Scientist: A phenylalanine on a β-strand, facing a neighbouring helix, marks this site on the small ubiquitin-related modifier (SUMO) of flowering plants. The binder is a nanobody, numbered sequentially along its chain.

Target: MSAAGGEEDKKPAGGEGGGAHINLKVKGQDGNEVFFRIKRSTQLKKLMNAYCDRQSVDMTAIAFLFDGRRLRAEQTPDELEMEDGDEIDAMLHQTGGFLLPPNA

Starting nanobody: QVQLVESGGGSVQAGGSLRLSCAASGSTLSDYTMAWFRQAPGKGREGVAVIGTGPSYLDAVKGRFTISQDNAKNTLYLQMNSLKPEDTAMYYCAALDLILPAGFRLNPRNFDYWGQGTQVTVSS

In silico complex, binder last:
């Protein structure tokens, strides 16, 4: 059965890198949320620096966590397989993980 | 990779207006946080206005300056009204490959791409 679709195919000629922005949310311990759009190839240092500048804190005082693991400034969203809408936790110190008791 | 070229600077009397333009090529402005910085003689660069998800301004220029972006022309603008002698500076367009939320706290070290600058001189 021959193909009947005469629509012109546009085959991507390779990686068009410019369209690879994702949205990441950074959550502070105070419940503040800051949203960034970042290319998947950009080092997370840019996001970390921008967050710290806006919060008026030193970058060395903040731990950034993704999936419970500490991020390093030279890592990229691509390397960590981050997806659009992913969340990063920003913490002044490692917290003790103190939780409220569940209510029944 | 984006290249930035400023224009529209010049000399104006106090109280006057100027509009600065920053033409971009090589990339689309909407992919960047775009900002205007200025540098007066003997001083460091200071952030004047930024467009990330929304505009933000240096307190000293709020209500007088307006940053805007024309994506069809790939051009960033700074409308400067009610100019004062203390606004005299070299004005630079800059781009950061990260979209910032609204708010103002700009560090020039975080911006990757810069224009050559355009001089604004405001006389009494």
């Amino acid at each position: 059965m021959s193909a009947a679709g005469g629509e012109e195919d546009k085959k991507p000629a390779g990686g068009e890198g410019g369209g690879a922005h994702i949205n990441l949310k950074v959550k502070g311990q105070d419940g503040n949320e800051v949203f960034f759009r970042i290319k998947r190839s950009t080092q997370l240092k840019k996001l970390m620096n921008a967050y710290c500048d806006r919060q008026s804190v030193d970058m060395t005082a903040i731990a950034f966590l993704f999936d419970g693991r500490r991020l390093r400034a030279e890592q990229t969203p691509d390397e960590l397989e981050m997806e659009d809408g992913d969340e990063i936790d920003a913490m002044l110190h490692q917290t003790g993980g103190f939780l409220l008791p569940p209510n029944a | 990779q984006v290249q930035l070229v400023e224009s529209g600077g010049g000399s104006v009397q106090a109280g006057g207006s100027l509009r600065l333009s920053c033409a971009a090529s090589g990339s689309t402005l909407s992919d960047y946080t775009m900002a205007w910085f200025r540098q007066a003689p003997g001083k460091g660069r200071e952030g004047v206005a930024v467009i990330g998800t929304g505009p933000s301004y240096l307190d000293a220029v709020k209500g007088r300056f307006t940053i805007s972006q024309d994506n069809a022309k790939n051009t960033l603008y700074l409308q400067m009204n009610s100019l004062k002698p203390e606004d005299t500076a070299m004005y630079y367009c800059a781009a950061l490959d990260l979209i910032l939320p609204a708010g103002f706290r700009l560090n020039p070290r975080n911006f990757d791409y810069w224009g050559q600058g355009t001089q604004v001189t405001v006389s009494s």

How do they meet?

Colleague: Mostly through the nanobody's CDR3, whose Leu98, Leu100 and Pro101 gather around that residue, the target's Phe36. All structures and binding outcomes here come from computation, and none is a measurement.

Scientist: What does L98D do in CDR3?

Colleague: It brings a large predicted loss. Leu98 nestles among the target's Phe36, Ile38, Lys46 and Leu47, whereas the candidate has no reliable binding pose. Burying a charge in that greasy groove is probably too costly.

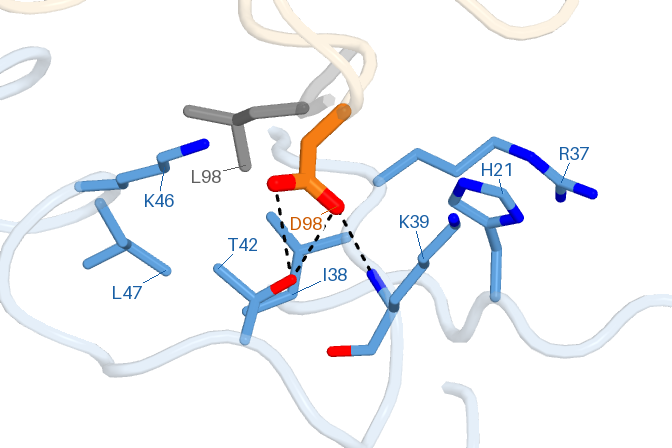
L98D near target Ile38, Lys46 and Leu47, with the old side chain gray, the new one orange and the target blue. Here and below, any dashes link polar atoms that lie close in one sampled model; the text follows the consensus of the predictions, so the two can differ.

Scientist: And D97L/P101W, in the same loop?

Colleague: The pair is predicted to be strongly deleterious. Asp97 forms a salt bridge with target Lys39, and Pro101 rests on target Val34 and Phe36. The candidate cannot be placed confidently, and either lost charge or added bulk could be responsible.

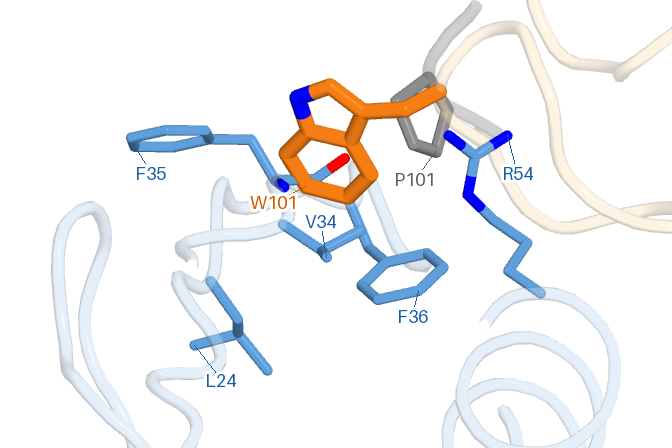
P101W, overlaid on the parent's pose, near target Val34, Phe36 and Arg54.

Scientist: What about D31L/D112E?

Colleague: That is a much poorer predicted binder. In the parent, the best design so far, CDR1's Asp31 contacts target His21 and CDR3's Asp112 pairs with target Lys46. Glutamate keeps the charge but lengthens the reach; with no trustworthy pose, neither mutation can be singled out.

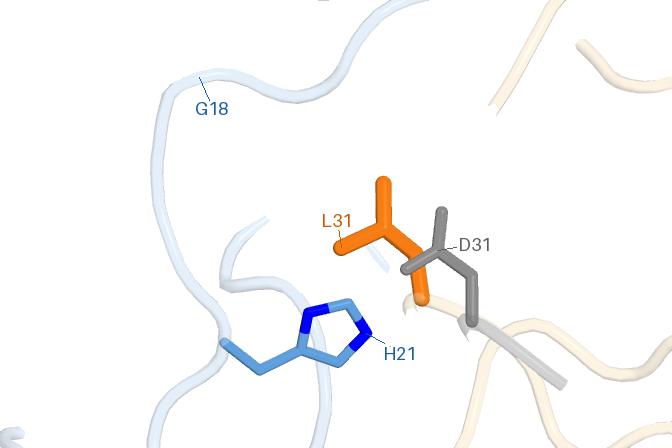
D31L near target Gly18 and His21.

Scientist: How does L106I/R109K fare?

Colleague: It gives a predicted gain and becomes the parent. Neither CDR3 position has steady target contact before or after, though Arg109 grazes target Asp53. Nanobody Asp97 also stops packing against target Lys39. The contacts don't explain the improvement.

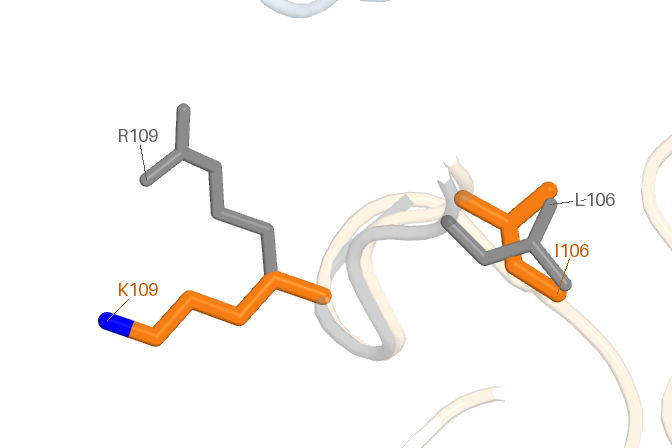
R109K and L106I, with no target residue close enough to draw.

Scientist: What happens with N110H/D112A?

Colleague: The predicted loss is large, and no dependable pose emerges. The parent's Asn110 hydrogen-bonds to target Asp53, and alanine cannot reproduce Asp112's salt bridge to target Lys46. Disturbing both holds on the helix may be too much.

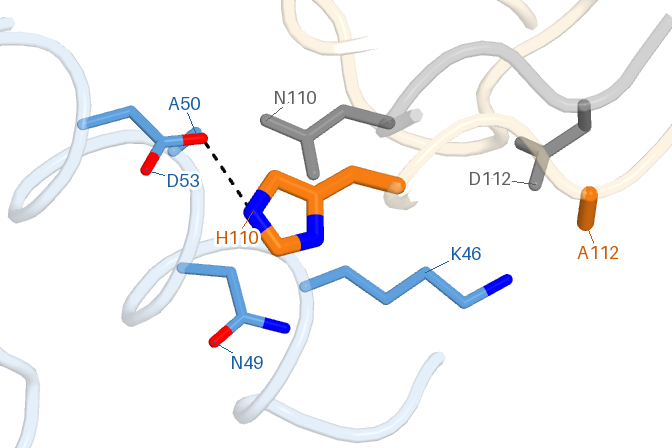
N110H and D112A near target Lys46 and Asp53.

Scientist: And S30D/N110F?

Colleague: It is a poorer predicted binder. Phe110 trades the hydrogen bond for packing against target Asn49, Ala50 and Asp53, while nanobody Arg105 gains a salt bridge to that aspartate. CDR1 position 30 makes no lasting contact either way. The cost could come from either mutation.

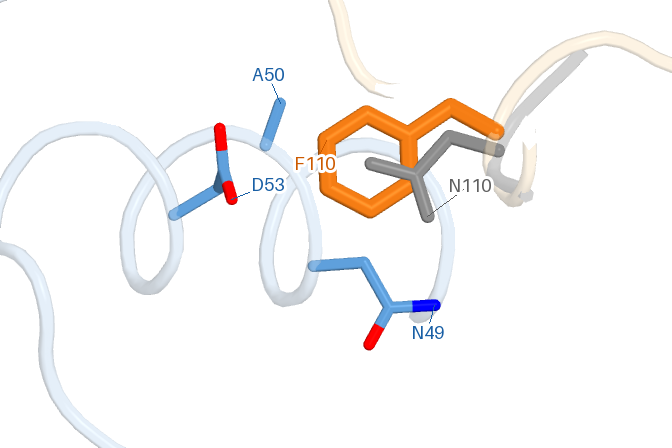
N110F beside target Asn49, Ala50 and Asp53.

Scientist: What does N110L do?

Colleague: It is predicted to be beneficial and is carried forward. Leucine gives up the hydrogen bond to lie against target Asn49, Ala50 and Asp53, and nanobody Pro101 picks up target Phe35. Covering the small alanine with a nonpolar side chain plausibly pays. Phenylalanine touches the same residues, so leucine's shape, or the absence of S30D, may make the difference.

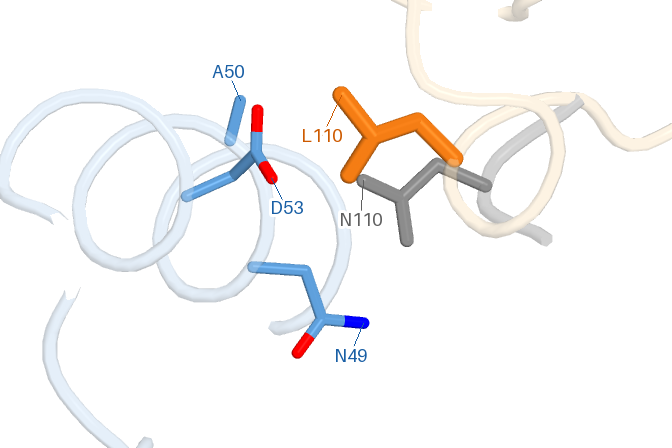
N110L beside target Asn49, Ala50 and Asp53.

Scientist: How about F104Q/L110M?

Colleague: Together they cause a large predicted loss. The parent's CDR3 Phe104 covers target Val34, Phe36, Ala50 and Arg54; glutamine keeps only the Arg54 packing and hydrogen-bonds to Ala50's backbone. Met110 touches just Ala50, and nanobody Asn107 slips off target Asp53. Reduced nonpolar coverage is a likely cause.

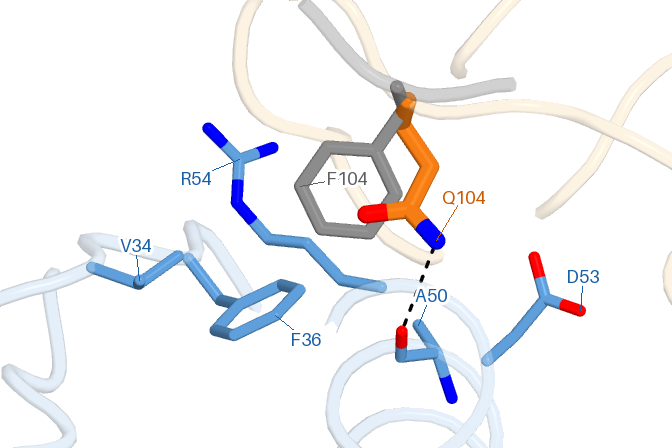
F104Q near target Val34, Phe36, Ala50 and Arg54.

Scientist: What of L96V/D97E?

Colleague: That candidate is predicted to be deleterious. CDR3 position 96 only brushes target Lys46 with either residue. Glu97 keeps the hydrogen bond that Asp97 now makes to target Thr42 and adds a salt bridge to target Lys39, so the contacts leave the loss unexplained.

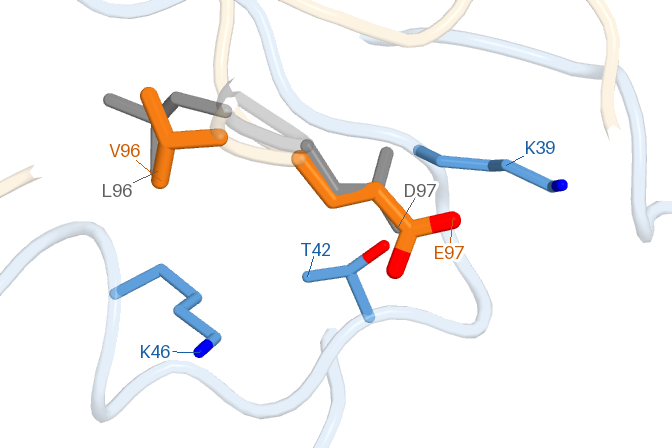
D97E and L96V near target Lys39, Thr42 and Lys46.

Scientist: And D31V/I99L?

Colleague: Predicted binding suffers a large loss. Val31 stays against target His21 but lacks the salt bridge Asp31 makes to target Lys39 in this parent. Leu99 preserves Ile99's packing and backbone hydrogen bond with target Arg37, yet nanobody residues 101, 104 and 110 shed contacts. The loop may sit less snugly, through either mutation.

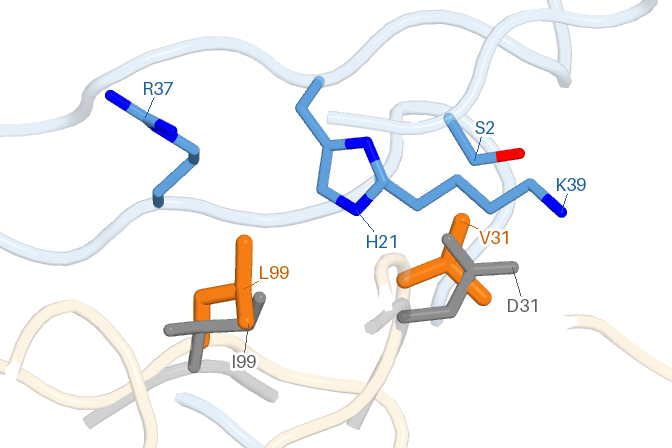
I99L and D31V near target His21, Arg37 and Lys39.

Scientist: What does T53M/R105P do?

Colleague: It makes a better predicted binder, and both mutations join the parent. The nanobody's Thr53, in CDR2, has no steady contact, whereas methionine reaches target Phe35, Phe36 and Arg37. Pro105 forfeits arginine's hydrogen bonds to target Ser56 and the Asp53 backbone. Nanobody Ala102 gains a backbone hydrogen bond to target Arg54, while Pro101 and Phe104 lose some strand packing. Methionine's reach or proline's stiffness could explain the gain.

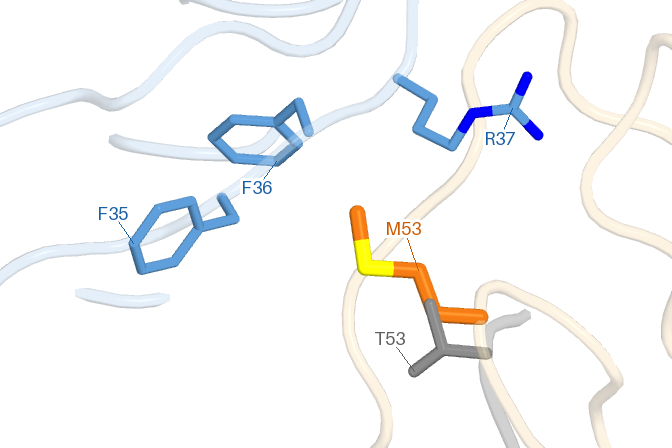
T53M beside target Phe35, Phe36 and Arg37.

Scientist: How does D112I fare?

Colleague: It gives a predicted loss. Isoleucine hardly reaches target Lys46, so the salt bridge goes. Nanobody Asp97 takes over that lysine but lets go of target Thr42, which suggests one carboxylate cannot do both jobs.

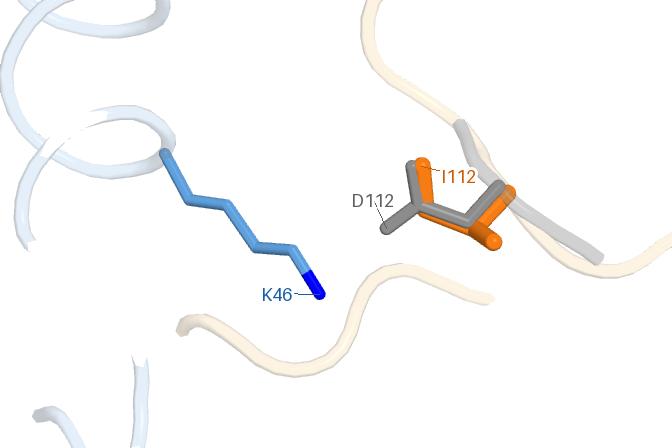
D112I near target Lys46.

Scientist: What about L98I/I99G?

Colleague: This is a far poorer predicted binder. Ile98 touches the same groove residues as leucine. Gly99 keeps the backbone hydrogen bond to target Arg37 but has no side chain to pack there, and nanobody Ala102 loses its bond to target Arg54. Glycine may loosen the loop, or isoleucine's branching may fit less well.

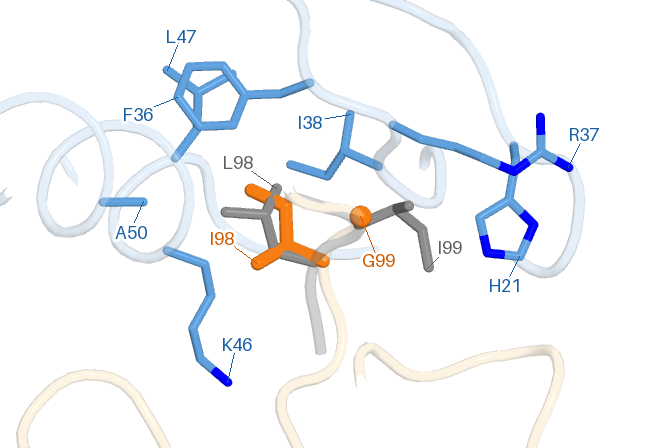
L98I and I99G near target Phe36, Arg37, Ile38 and Leu47.

Scientist: And P101L/N107Q?

Colleague: They are predicted to be severely deleterious, with no credible pose. The parent's Pro101 lies against target Val34, Phe36 and Arg54, and its Asn107 hydrogen-bonds to target Asp53. Proline may hold the loop's shape, though the longer glutamine could also interfere.

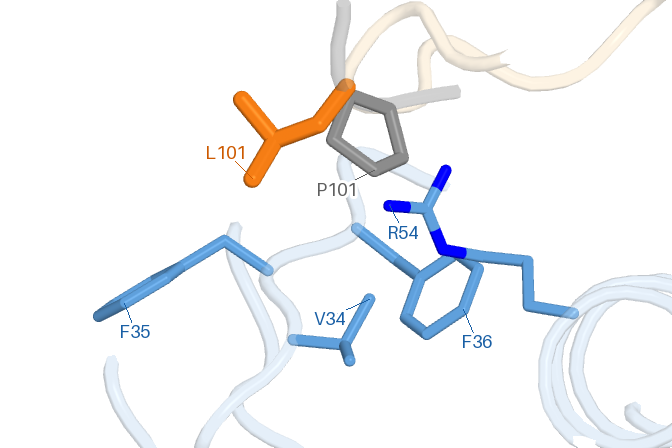
P101L near target Val34, Phe36 and Arg54.

Scientist: What does D31N do?

Colleague: It is predicted to be neutral, and the parent stays. Asparagine still rests on target His21 but loses the backbone hydrogen bond to it and the salt bridge to target Lys39. Those bonds apparently add little, perhaps because water competes for them.

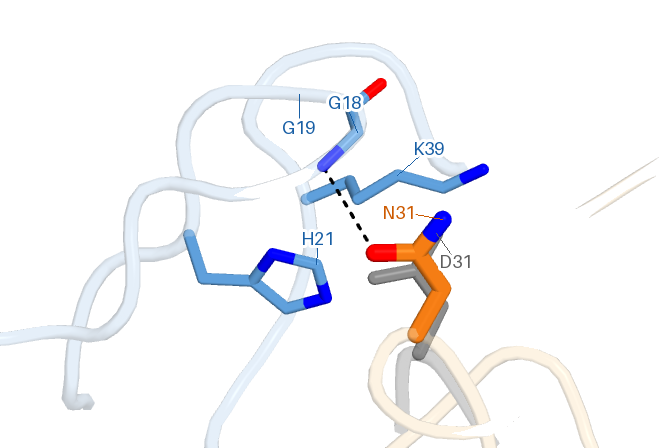
D31N near target His21 and Lys39.

Scientist: And L110G?

Colleague: A large predicted loss follows. Glycine abandons leucine's patch on target Asn49, Ala50 and Asp53 and only skims Lys46. Nanobody Phe104 regains packing, but Ala102 loses its bond to target Arg54. This supports a need for side-chain coverage of the helix, though added flexibility may contribute.

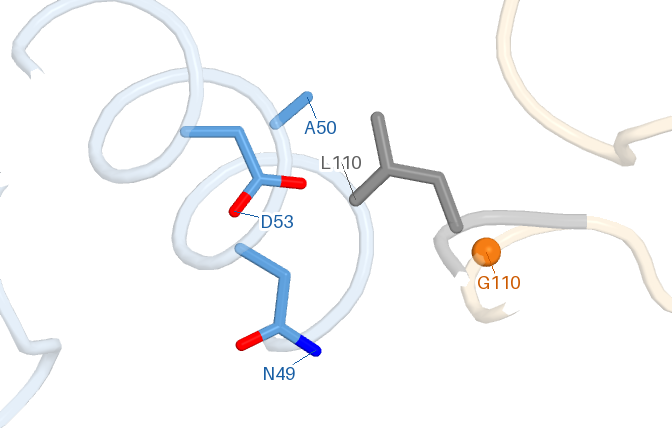
L110G near target Asn49, Ala50 and Asp53.

Scientist: How about P101I/D112Q?

Colleague: The candidate is a much poorer predicted binder and cannot be positioned reliably. It removes both the proline ring beside target Phe36 and the charge facing target Lys46. Losing that charge is costly in D112I, so proline's share is uncertain.

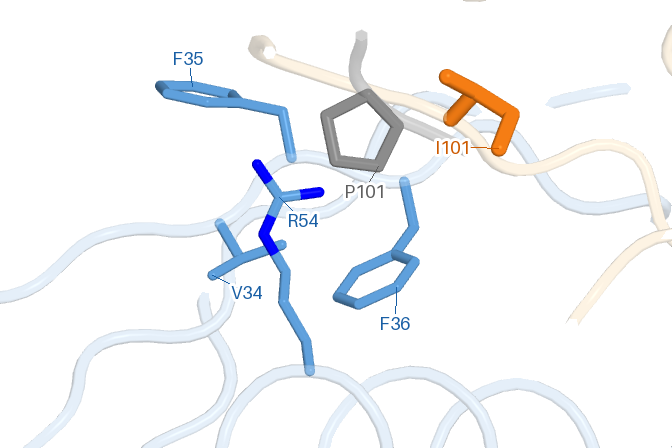
P101I near target Val34, Phe36 and Arg54.

Scientist: What happens with D97N/L100F?

Colleague: The pair is predicted to be strongly deleterious. Asn97 loses the hydrogen bond to target Thr42. Phe100 keeps leucine's contact with target Phe36 and adds Ala50, but nanobody Pro101 leaves Phe36 and replaces Ala102 in bonding to target Arg54. The larger ring may displace the loop, although the lost charge could matter too.

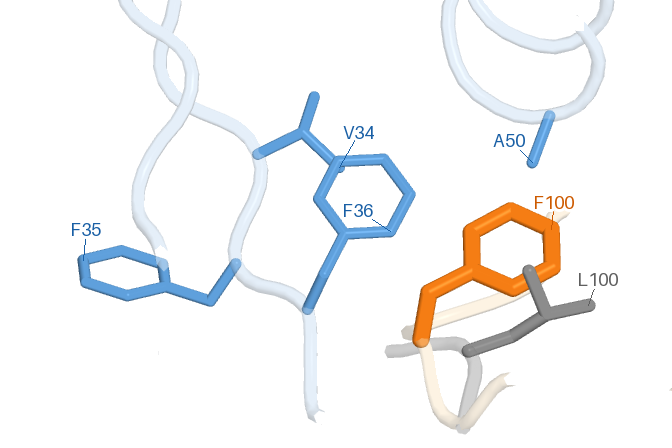
L100F near target Phe36 and Ala50.

Scientist: Which design comes out best?

Colleague: The one carrying T53M/R105P/L106I/R109K/N110L, a far better predicted binder than the start, with a confidently modelled interface.

Its sequence: QVQLVESGGGSVQAGGSLRLSCAASGSTLSDYTMAWFRQAPGKGREGVAVIGMGPSYLDAVKGRFTISQDNAKNTLYLQMNSLKPEDTAMYYCAALDLILPAGFPINPKLFDYWGQGTQVTVSS

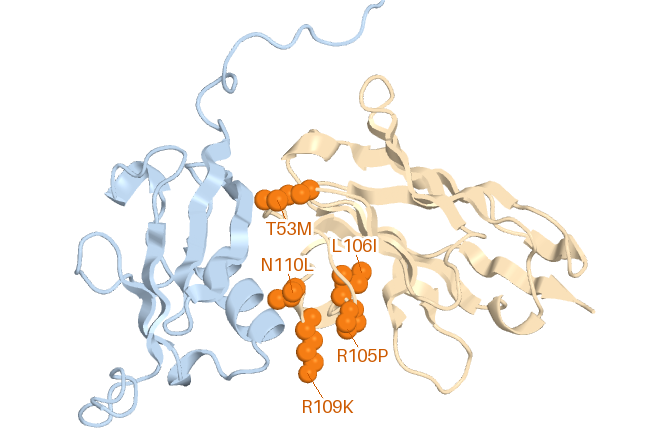
The final complex, with the target pale blue, the nanobody pale orange and side chains that differ from the start as orange spheres.

Scientist: So what does this target want from a binder?

Colleague: The predictions favor nonpolar coverage of its strand and helix. The nanobody's Leu98 fills the groove beside target Phe36, Leu100 and Pro101 flank that ring, and Ile99 pairs with the backbone of target Arg37. Leu110 covers the helix around target Ala50, and Asp112 supplies a negative charge for target Lys46.

With less certainty, since these positions change only in pairs, they favor the nanobody's Met53 along the strand, Asp97 by target Thr42, Asn107 by target Asp53, and an aromatic ring at 104. Position 31 accepts aspartate or asparagine.

They argue against a charge at 98, glycine at 110 and a hydrophobic replacement at 112, and every candidate that replaces Pro101 fares much worse, though always alongside another mutation. Extra contacts alone are no guarantee of a predicted gain.